# Design review: an antibody Fv against Ribonuclease R winged-helix domain-containing protein

The target was Ribonuclease R winged-helix domain-containing protein.

Target sequence: MSLKDGLILEFLDEHDLELPAKPLYRNLNRHGHEIGYSTVRQRLKELEKHGLLEKVDEAGYYHLTTEGKAYLAGELELNDIE

Starting Fv, with heavy chain (HC) and light chain (LC) each numbered sequentially: VH: QVQLQESGPGLVKPSETLSLTCTVSGFSFTFFYVHWVRQAPGKGLEWLGVISRYGLKHYNTPFTSRLTISVDTSKNQFSLKLSSVTAADTAVYYCARDDNTAFDHWGQGTLVTVSS VL: EIVLTQSPDFQSVTPKEKVTITCRASQSVSNDLHWYQQKPDQSPKLLIKHTSTLESGIPSRFSGSGSGTDFTLTINSLEAEDAATYYCQQSNSFPLTFGQGTKLEIK

Structure prediction before any mutation:
Amino acid sequence: MSLKDGLILEFLDEHDLELPAKPLYRNLNRHGHEIGYSTVRQRLKELEKHGLLEKVDEAGYYHLTTEGKAYLAGELELNDIE
Amino acid sequence: QVQLQESGPGLVKPSETLSLTCTVSGFSFTFFYVHWVRQAPGKGLEWLGVISRYGLKHYNTPFTSRLTISVDTSKNQFSLKLSSVTAADTAVYYCARDDNTAFDHWGQGTLVTVSS
Amino acid sequence: EIVLTQSPDFQSVTPKEKVTITCRASQSVSNDLHWYQQKPDQSPKLLIKHTSTLESGIPSRFSGSGSGTDFTLTINSLEAEDAATYYCQQSNSFPLTFGQGTKLEIK
């Protein structure tokens, strides 16, 4: 997990969004957050792997899972389990 | 303008709990993290942990059993508690803001001395 | 944990000279390497973020370069007020870590 993961998760949660990597990257930068496209893609894959995001179709849209919301609220600690 | 200010008791007895508050003002809508960093006299900077404005947190490994970081979002107050302190916990304690880049705003720091 | 090793630990420098400080990471930190200046009895101050981006209000004599594991902070023409301790810090991975610091003094 990294600080960029928290940024991505809270951005999606605060706006109640479902987005693919490129629109997410563009909107993060529009809101003043300096983050690269390849980084956003990489972190989205890792967040899905850990069960905090779910990929909802072949177009690559992501949204928060129940676990992702619990993690943001400090109610779930990440370790080797998901 | 973003401002951070640490407050808390300057003297704590060994084995007790060190308790500090960081009050953040001047921010707007942007997401940010508050980090806690300490510096023992004559030593370097040590990262303790981080919390987002909404409660997402992570602790440095040596501190996971003793450290609790929390936030009162309504007051924009960030708290640090470190239990079972020893003389090794004597340091200046800083809170610092991070909005996804680096630690761009720091509090003035508060010295906490652990002594009988 | 990513260990950041700075070099040198200490340097006594003449004004107007070029100063370089290095930071070596035990594993790649991508470009997530930042530099801070700390004067005695003061809080650290951000100088350079993401390897080479100069923070607003920082004099242009400061610059940063590098990538991956090897990074450099450069002061092109040292001023007396640059006497301070300098730290590198990585934000690529938890736990966040600082270098041990480099103290610059004026001859």

All structures and binding outcomes described here were predicted by computation, and none was measured in a laboratory.

## LC S93K

LC S93, in CDR-L3, had no lasting contact with the target. The S93K variant was built from the starting design and was predicted to be the stronger binder, so it became the incumbent.

The new lysine only grazed target M1, too little to explain the gain. A general attraction to the acidic target may have contributed.

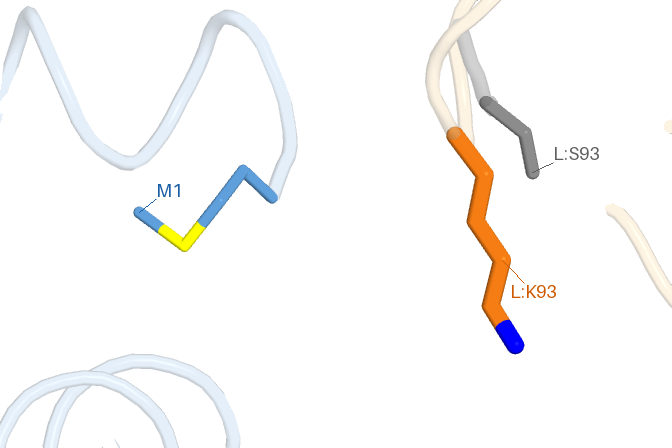
LC S93K beside target M1, with the old side chain in gray, the new one in orange and the target in blue. These views use one predicted model apiece and draw its polar contacts as dashes; only those that persist from model to model count as bonds in the text.

## LC F94Y

LC F94, in CDR-L3, rested against M1, S2 and L3 at the target's N-terminus. The computed call on F94Y was far worse than the incumbent.

The variant could not be placed reliably on the target. Tyrosine differs by only a hydroxyl, so the site may have lacked either room or a hydrogen-bond partner for that group.

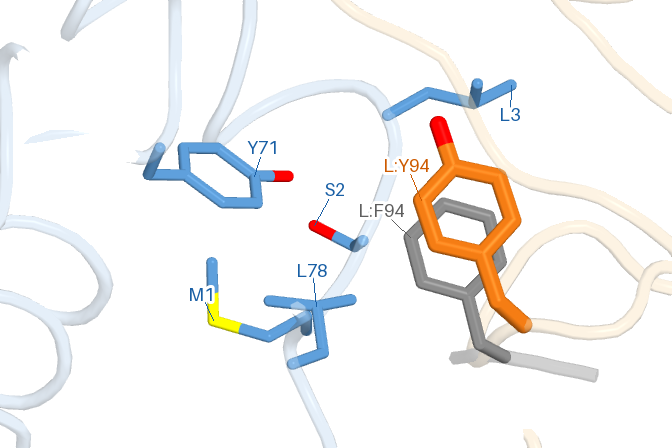
LC F94Y with target M1, S2, L3, Y71 and L78.

## HC Y33F and HC T101D

HC Y33, in CDR-H1, packed against target L3 and hydrogen-bonded to its backbone, while HC T101, in CDR-H3, made no consistent contact. Introduced together, Y33F and T101D lowered predicted affinity, and the incumbent stayed.

HC F33 lay against target L3 and G6 but lacked the backbone bond. HC D101 met target L3 and formed a salt bridge with target K4. Elsewhere, HC S52 and Y54 gained hydrogen bonds to target E10 and E14 respectively, and HC F31 lost its packing against target G6. The missing hydroxyl plausibly outweighed the new contacts, although neither swap was tested alone.

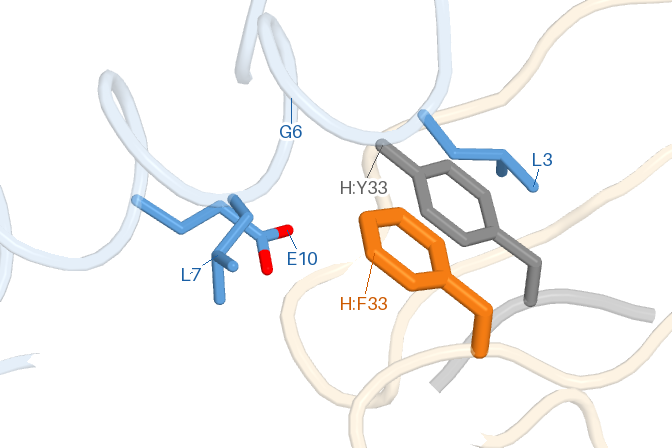
HC Y33F with target L3, G6, L7 and E10.

## HC D98N

HC D98, in CDR-H3, only brushed target L3. With D98N, modelled affinity was greatly diminished versus the incumbent.

No dependable bound structure emerged, and so faint a contact did not explain so large a loss. Asparagine keeps the shape of aspartate but removes its charge, which may have been needed to organize the loop.

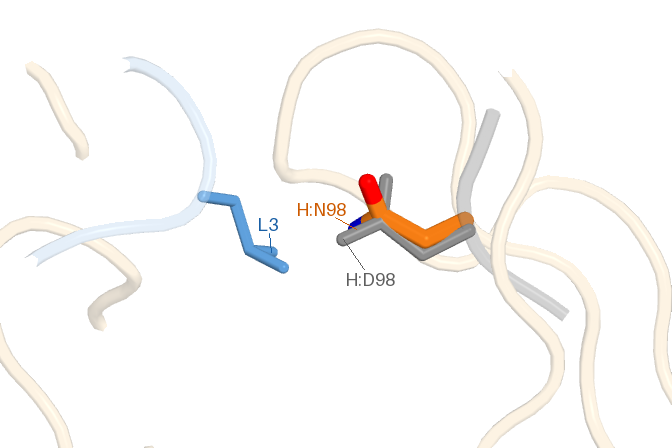
HC D98N with target L3.

## HC F31L

HC F31, in CDR-H1, lay against G6 and E10 on the target's first helix. The binder with F31L was expected to bind far less avidly than the incumbent.

Its position on the target was uncertain. Glycine leaves a shallow patch on a helix, and a flat aromatic ring probably covered that patch better than the shorter, branched leucine could.

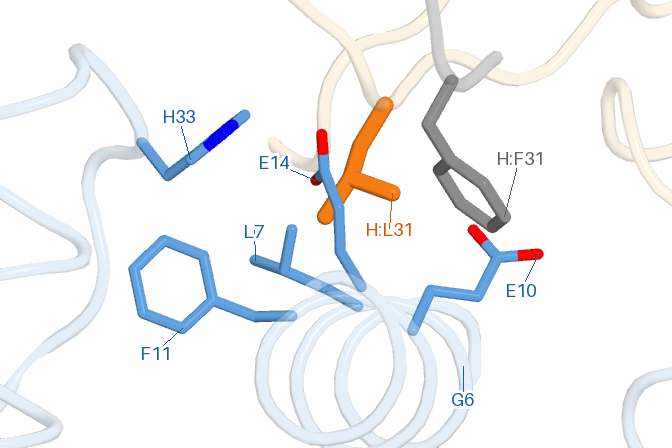
HC F31L with target G6, L7, E10 and their neighbours.

## HC Y33I

This swap replaced HC Y33, which held target L3 through packing and a backbone hydrogen bond, with an aliphatic residue. Built from the incumbent, the Y33I variant was predicted to be much the weaker binder.

It yielded no trustworthy complex. Isoleucine is hydrophobic but has neither the ring nor the hydroxyl, so it presumably could not reproduce the tyrosine's reach to the target backbone.

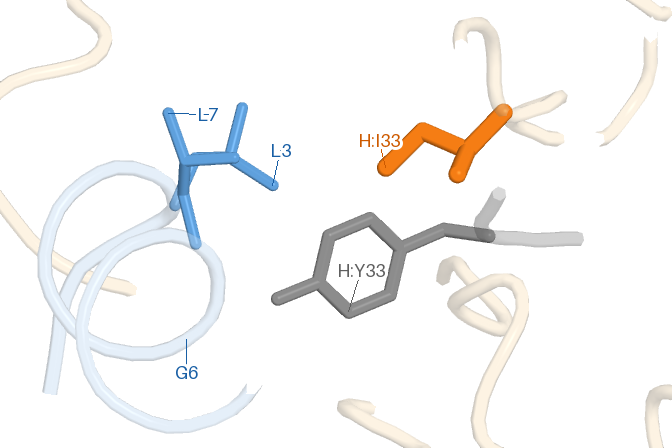
HC Y33I with target L3, G6 and L7.

## HC H58L

HC H58, in CDR-H2, made only glancing contact with target M1 and Y71. For H58L, the predicted call was far worse than the incumbent.

The binding geometry was left unresolved, and the histidine's light contacts did not account for the size of the drop. Its compact, polar ring may have suited this edge of the interface in a way that leucine could not.

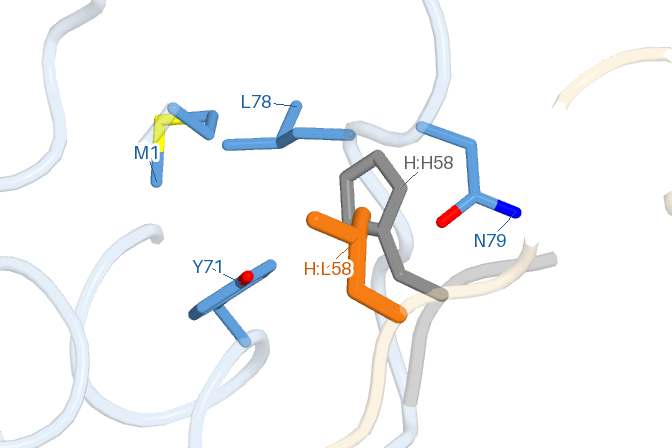
HC H58L with target M1, Y71, L78 and N79.

## LC D32S

LC D32, in CDR-L1, formed a salt bridge with target K4. Introduced into the incumbent, D32S left computed affinity severely compromised.

No credible bound arrangement was found. Serine is shorter and neutral, so the likely cost was leaving the target's lysine without its acidic partner.

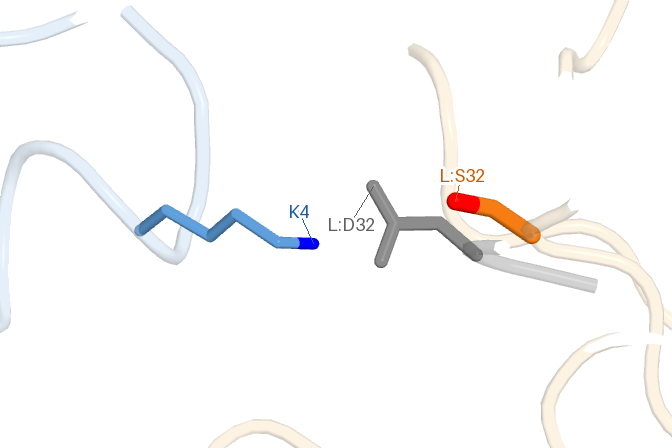
LC D32S with target K4.

## HC Y54S and HC T101D

HC Y54, in CDR-H2, skimmed target E10, L72 and A73, and HC T101 still had no regular partner on the target. With Y54S and T101D, predicted affinity improved over the incumbent. Both swaps were carried forward alongside LC S93K.

HC S54 hydrogen-bonded to the backbone of target L72, HC D101 again packed against target L3 and paired with K4, and HC F31 gained contact with target L7. The small serine probably traded loosely used bulk for a defined bond, while the aspartate complemented the lysine's charge. Neither could be credited alone, but the presence of T101D in both pairs pointed to Y33F as the likelier liability in the earlier one.

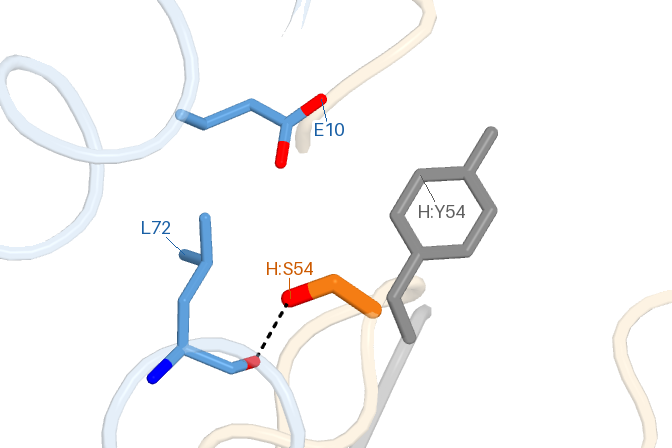
HC Y54S with target E10 and L72.

## HC Y33V

In the new incumbent, HC Y33 hydrogen-bonded to the backbones of target L3 and G6 and still leaned on L3. The binder with Y33V was expected to hold the target much less avidly.

The prediction did not settle on a bound structure. Like isoleucine, valine has no side-chain hydrogen-bond donor, and it probably left a gap where the ring had been.

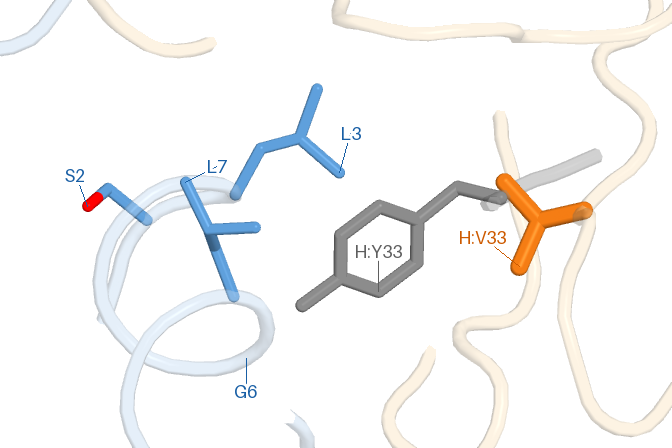
HC Y33V with target S2, L3, G6 and L7.

## HC Y33V and HC K57T

The same swap at HC Y33, the partner of target L3 and G6, was combined with one at HC K57, a CDR-H2 residue that lightly touched target G74 and E77. The double variant was modelled as a far weaker binder than the incumbent.

Its contacts could not be read with confidence. Y33V alone had already caused a large predicted loss, so this showed only that K57T did not rescue it.

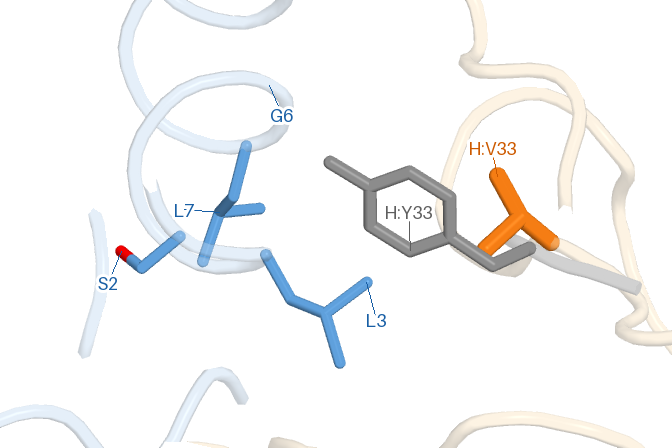
HC Y33V, laid onto the earlier design's pose, with target S2, L3, G6 and L7.

## LC F94S

LC F94 still covered target M1, S2 and L3, and this swap exchanged its ring for a small polar group. The computed call on F94S was far worse than the incumbent.

No reliable placement resulted. Serine presumably gave up most of the packing surface. Together with F94Y, this suggested a site that needed a large nonpolar side chain without a polar tip.

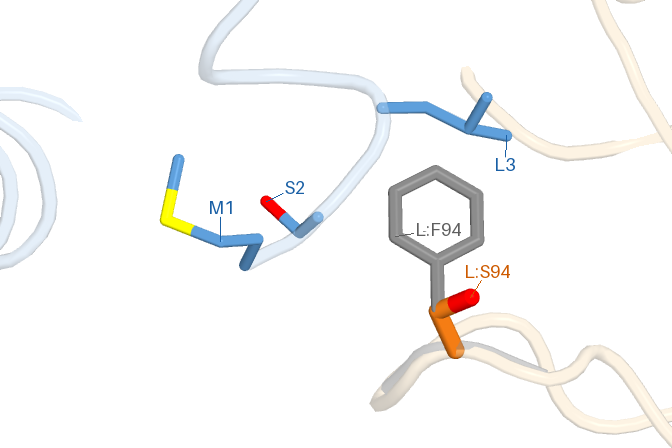
LC F94S, laid onto the earlier design's pose, with target M1, S2 and L3.

## HC H58Y

By this stage HC H58 both packed against target Y71 and hydrogen-bonded to it. Placed in the incumbent, H58Y gave a lower predicted affinity.

The tyrosine lost those contacts and merely brushed target N79. HC S54 gave up its bond to the backbone of target L72, while HC S52 and S54 gained bonds to target E10 and HC L56 met target G6. The larger ring may have nudged CDR-H2 toward the first helix, where the added contacts apparently did not repay the losses.

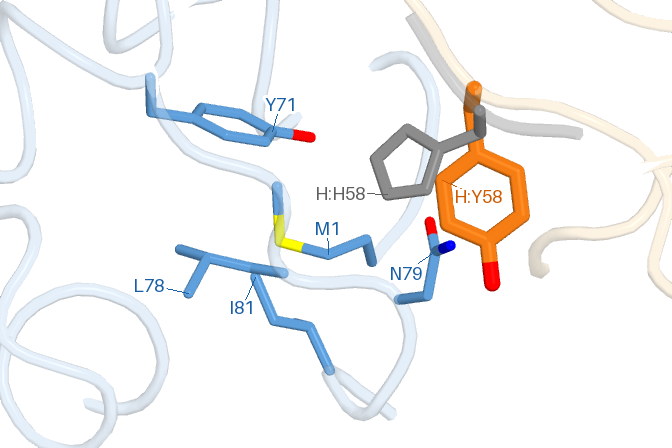
HC H58Y with target M1, Y71, L78, N79 and I81.

## HC G55A and HC H58F

HC G55, in CDR-H2, sat just within reach of target L72, A73 and G74, and HC H58 engaged target Y71. With G55A and H58F, modelled affinity was diminished versus the incumbent.

HC A55 kept no stable contact, and HC F58 only grazed target L78. HC S54 again lost target L72 and joined HC S52 in bonding to target E10. HC Y33 moved a backbone bond from target G6 to L7, and HC F31 came off target G6. The resemblance to H58Y suggested that losing histidine mattered, though alanine might also have strained the loop.

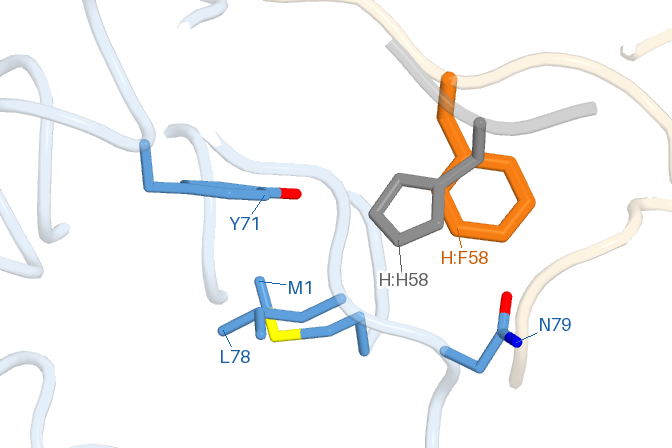
HC H58F with target M1, Y71, L78 and N79.

## HC F29E

HC F29, in CDR-H1, packed against target H33, a loop residue. The binder with F29E was expected to bind more avidly than the incumbent, and the swap was kept.

The glutamate made no persistent target contact, but HC N100 gained a hydrogen bond to the backbone of target G32. The benefit therefore seemed indirect: removing the ring may have let that target loop settle against CDR-H3.

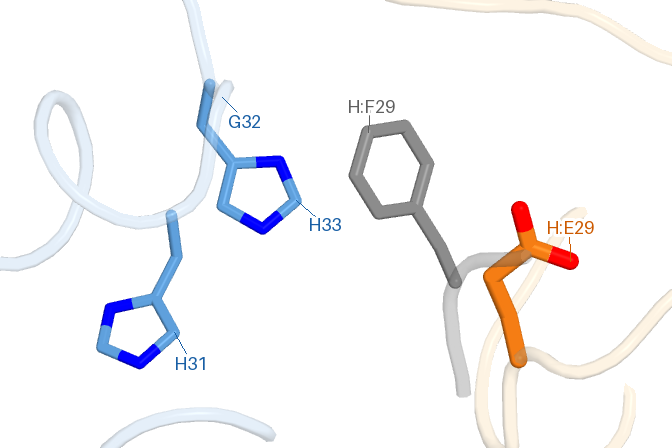
HC F29E with target H31, G32 and H33.

## The design with LC S93K and HC F29E, Y54S and T101D

The best design carried these four swaps and was predicted to bind far better than the start. Its interface was modelled with moderate confidence.

Final Fv: VH: QVQLQESGPGLVKPSETLSLTCTVSGFSETFFYVHWVRQAPGKGLEWLGVISRSGLKHYNTPFTSRLTISVDTSKNQFSLKLSSVTAADTAVYYCARDDNDAFDHWGQGTLVTVSS VL: EIVLTQSPDFQSVTPKEKVTITCRASQSVSNDLHWYQQKPDQSPKLLIKHTSTLESGIPSRFSGSGSGTDFTLTINSLEAEDAATYYCQQSNKFPLTFGQGTKLEIK

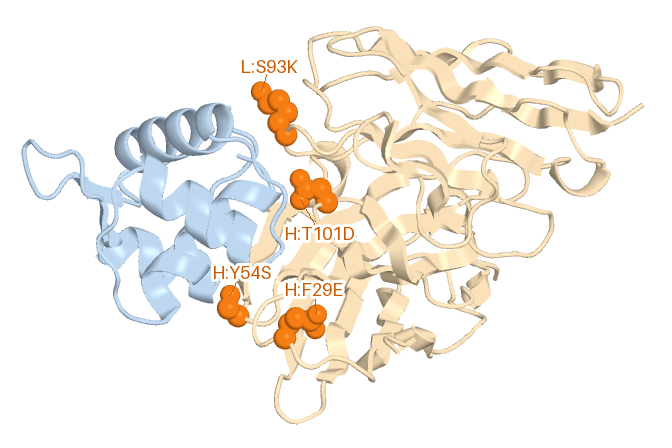
The whole final complex, with the target in pale blue, the binder in pale orange and the side chains that differ from the start as orange spheres.

## What the predictions favored

The predictions favored aromatic side chains around the target's N-terminus and first helix: phenylalanine at LC 94 against target M1 to L3, tyrosine at HC 33 bonding to the backbone of target L3, and phenylalanine at HC 31 over target G6, L7 and E10. HC H35 also packed against target L3 but was never varied.

Acidic residues suited target K4. HC D101 supplied the salt bridge in the final model. LC D32 had supplied one earlier, when replacing it was very costly, as was neutralizing HC D98.

Around target Y71 and L72, the preference was for histidine at HC 58 and, as part of a paired swap, serine at HC 54, with the unvaried HC L56 providing hydrophobic packing. HC N100 held the target's G32 to E34 loop through backbone hydrogen bonds, and glutamate served better than phenylalanine at nearby HC 29. Lysine was preferred to serine at LC 93, for no clear structural reason.

The changes to avoid, by these predictions, were shrinking the three aromatic anchors, adding a hydroxyl at LC 94, removing the acids at LC 32 or HC 98, and putting leucine or a larger ring at HC 58. Extra hydrogen bonds to target E10 appeared repeatedly in variants predicted to be weaker, so they seemed a poor trade for the bonds to target Y71 and the backbones of target L3 and L72.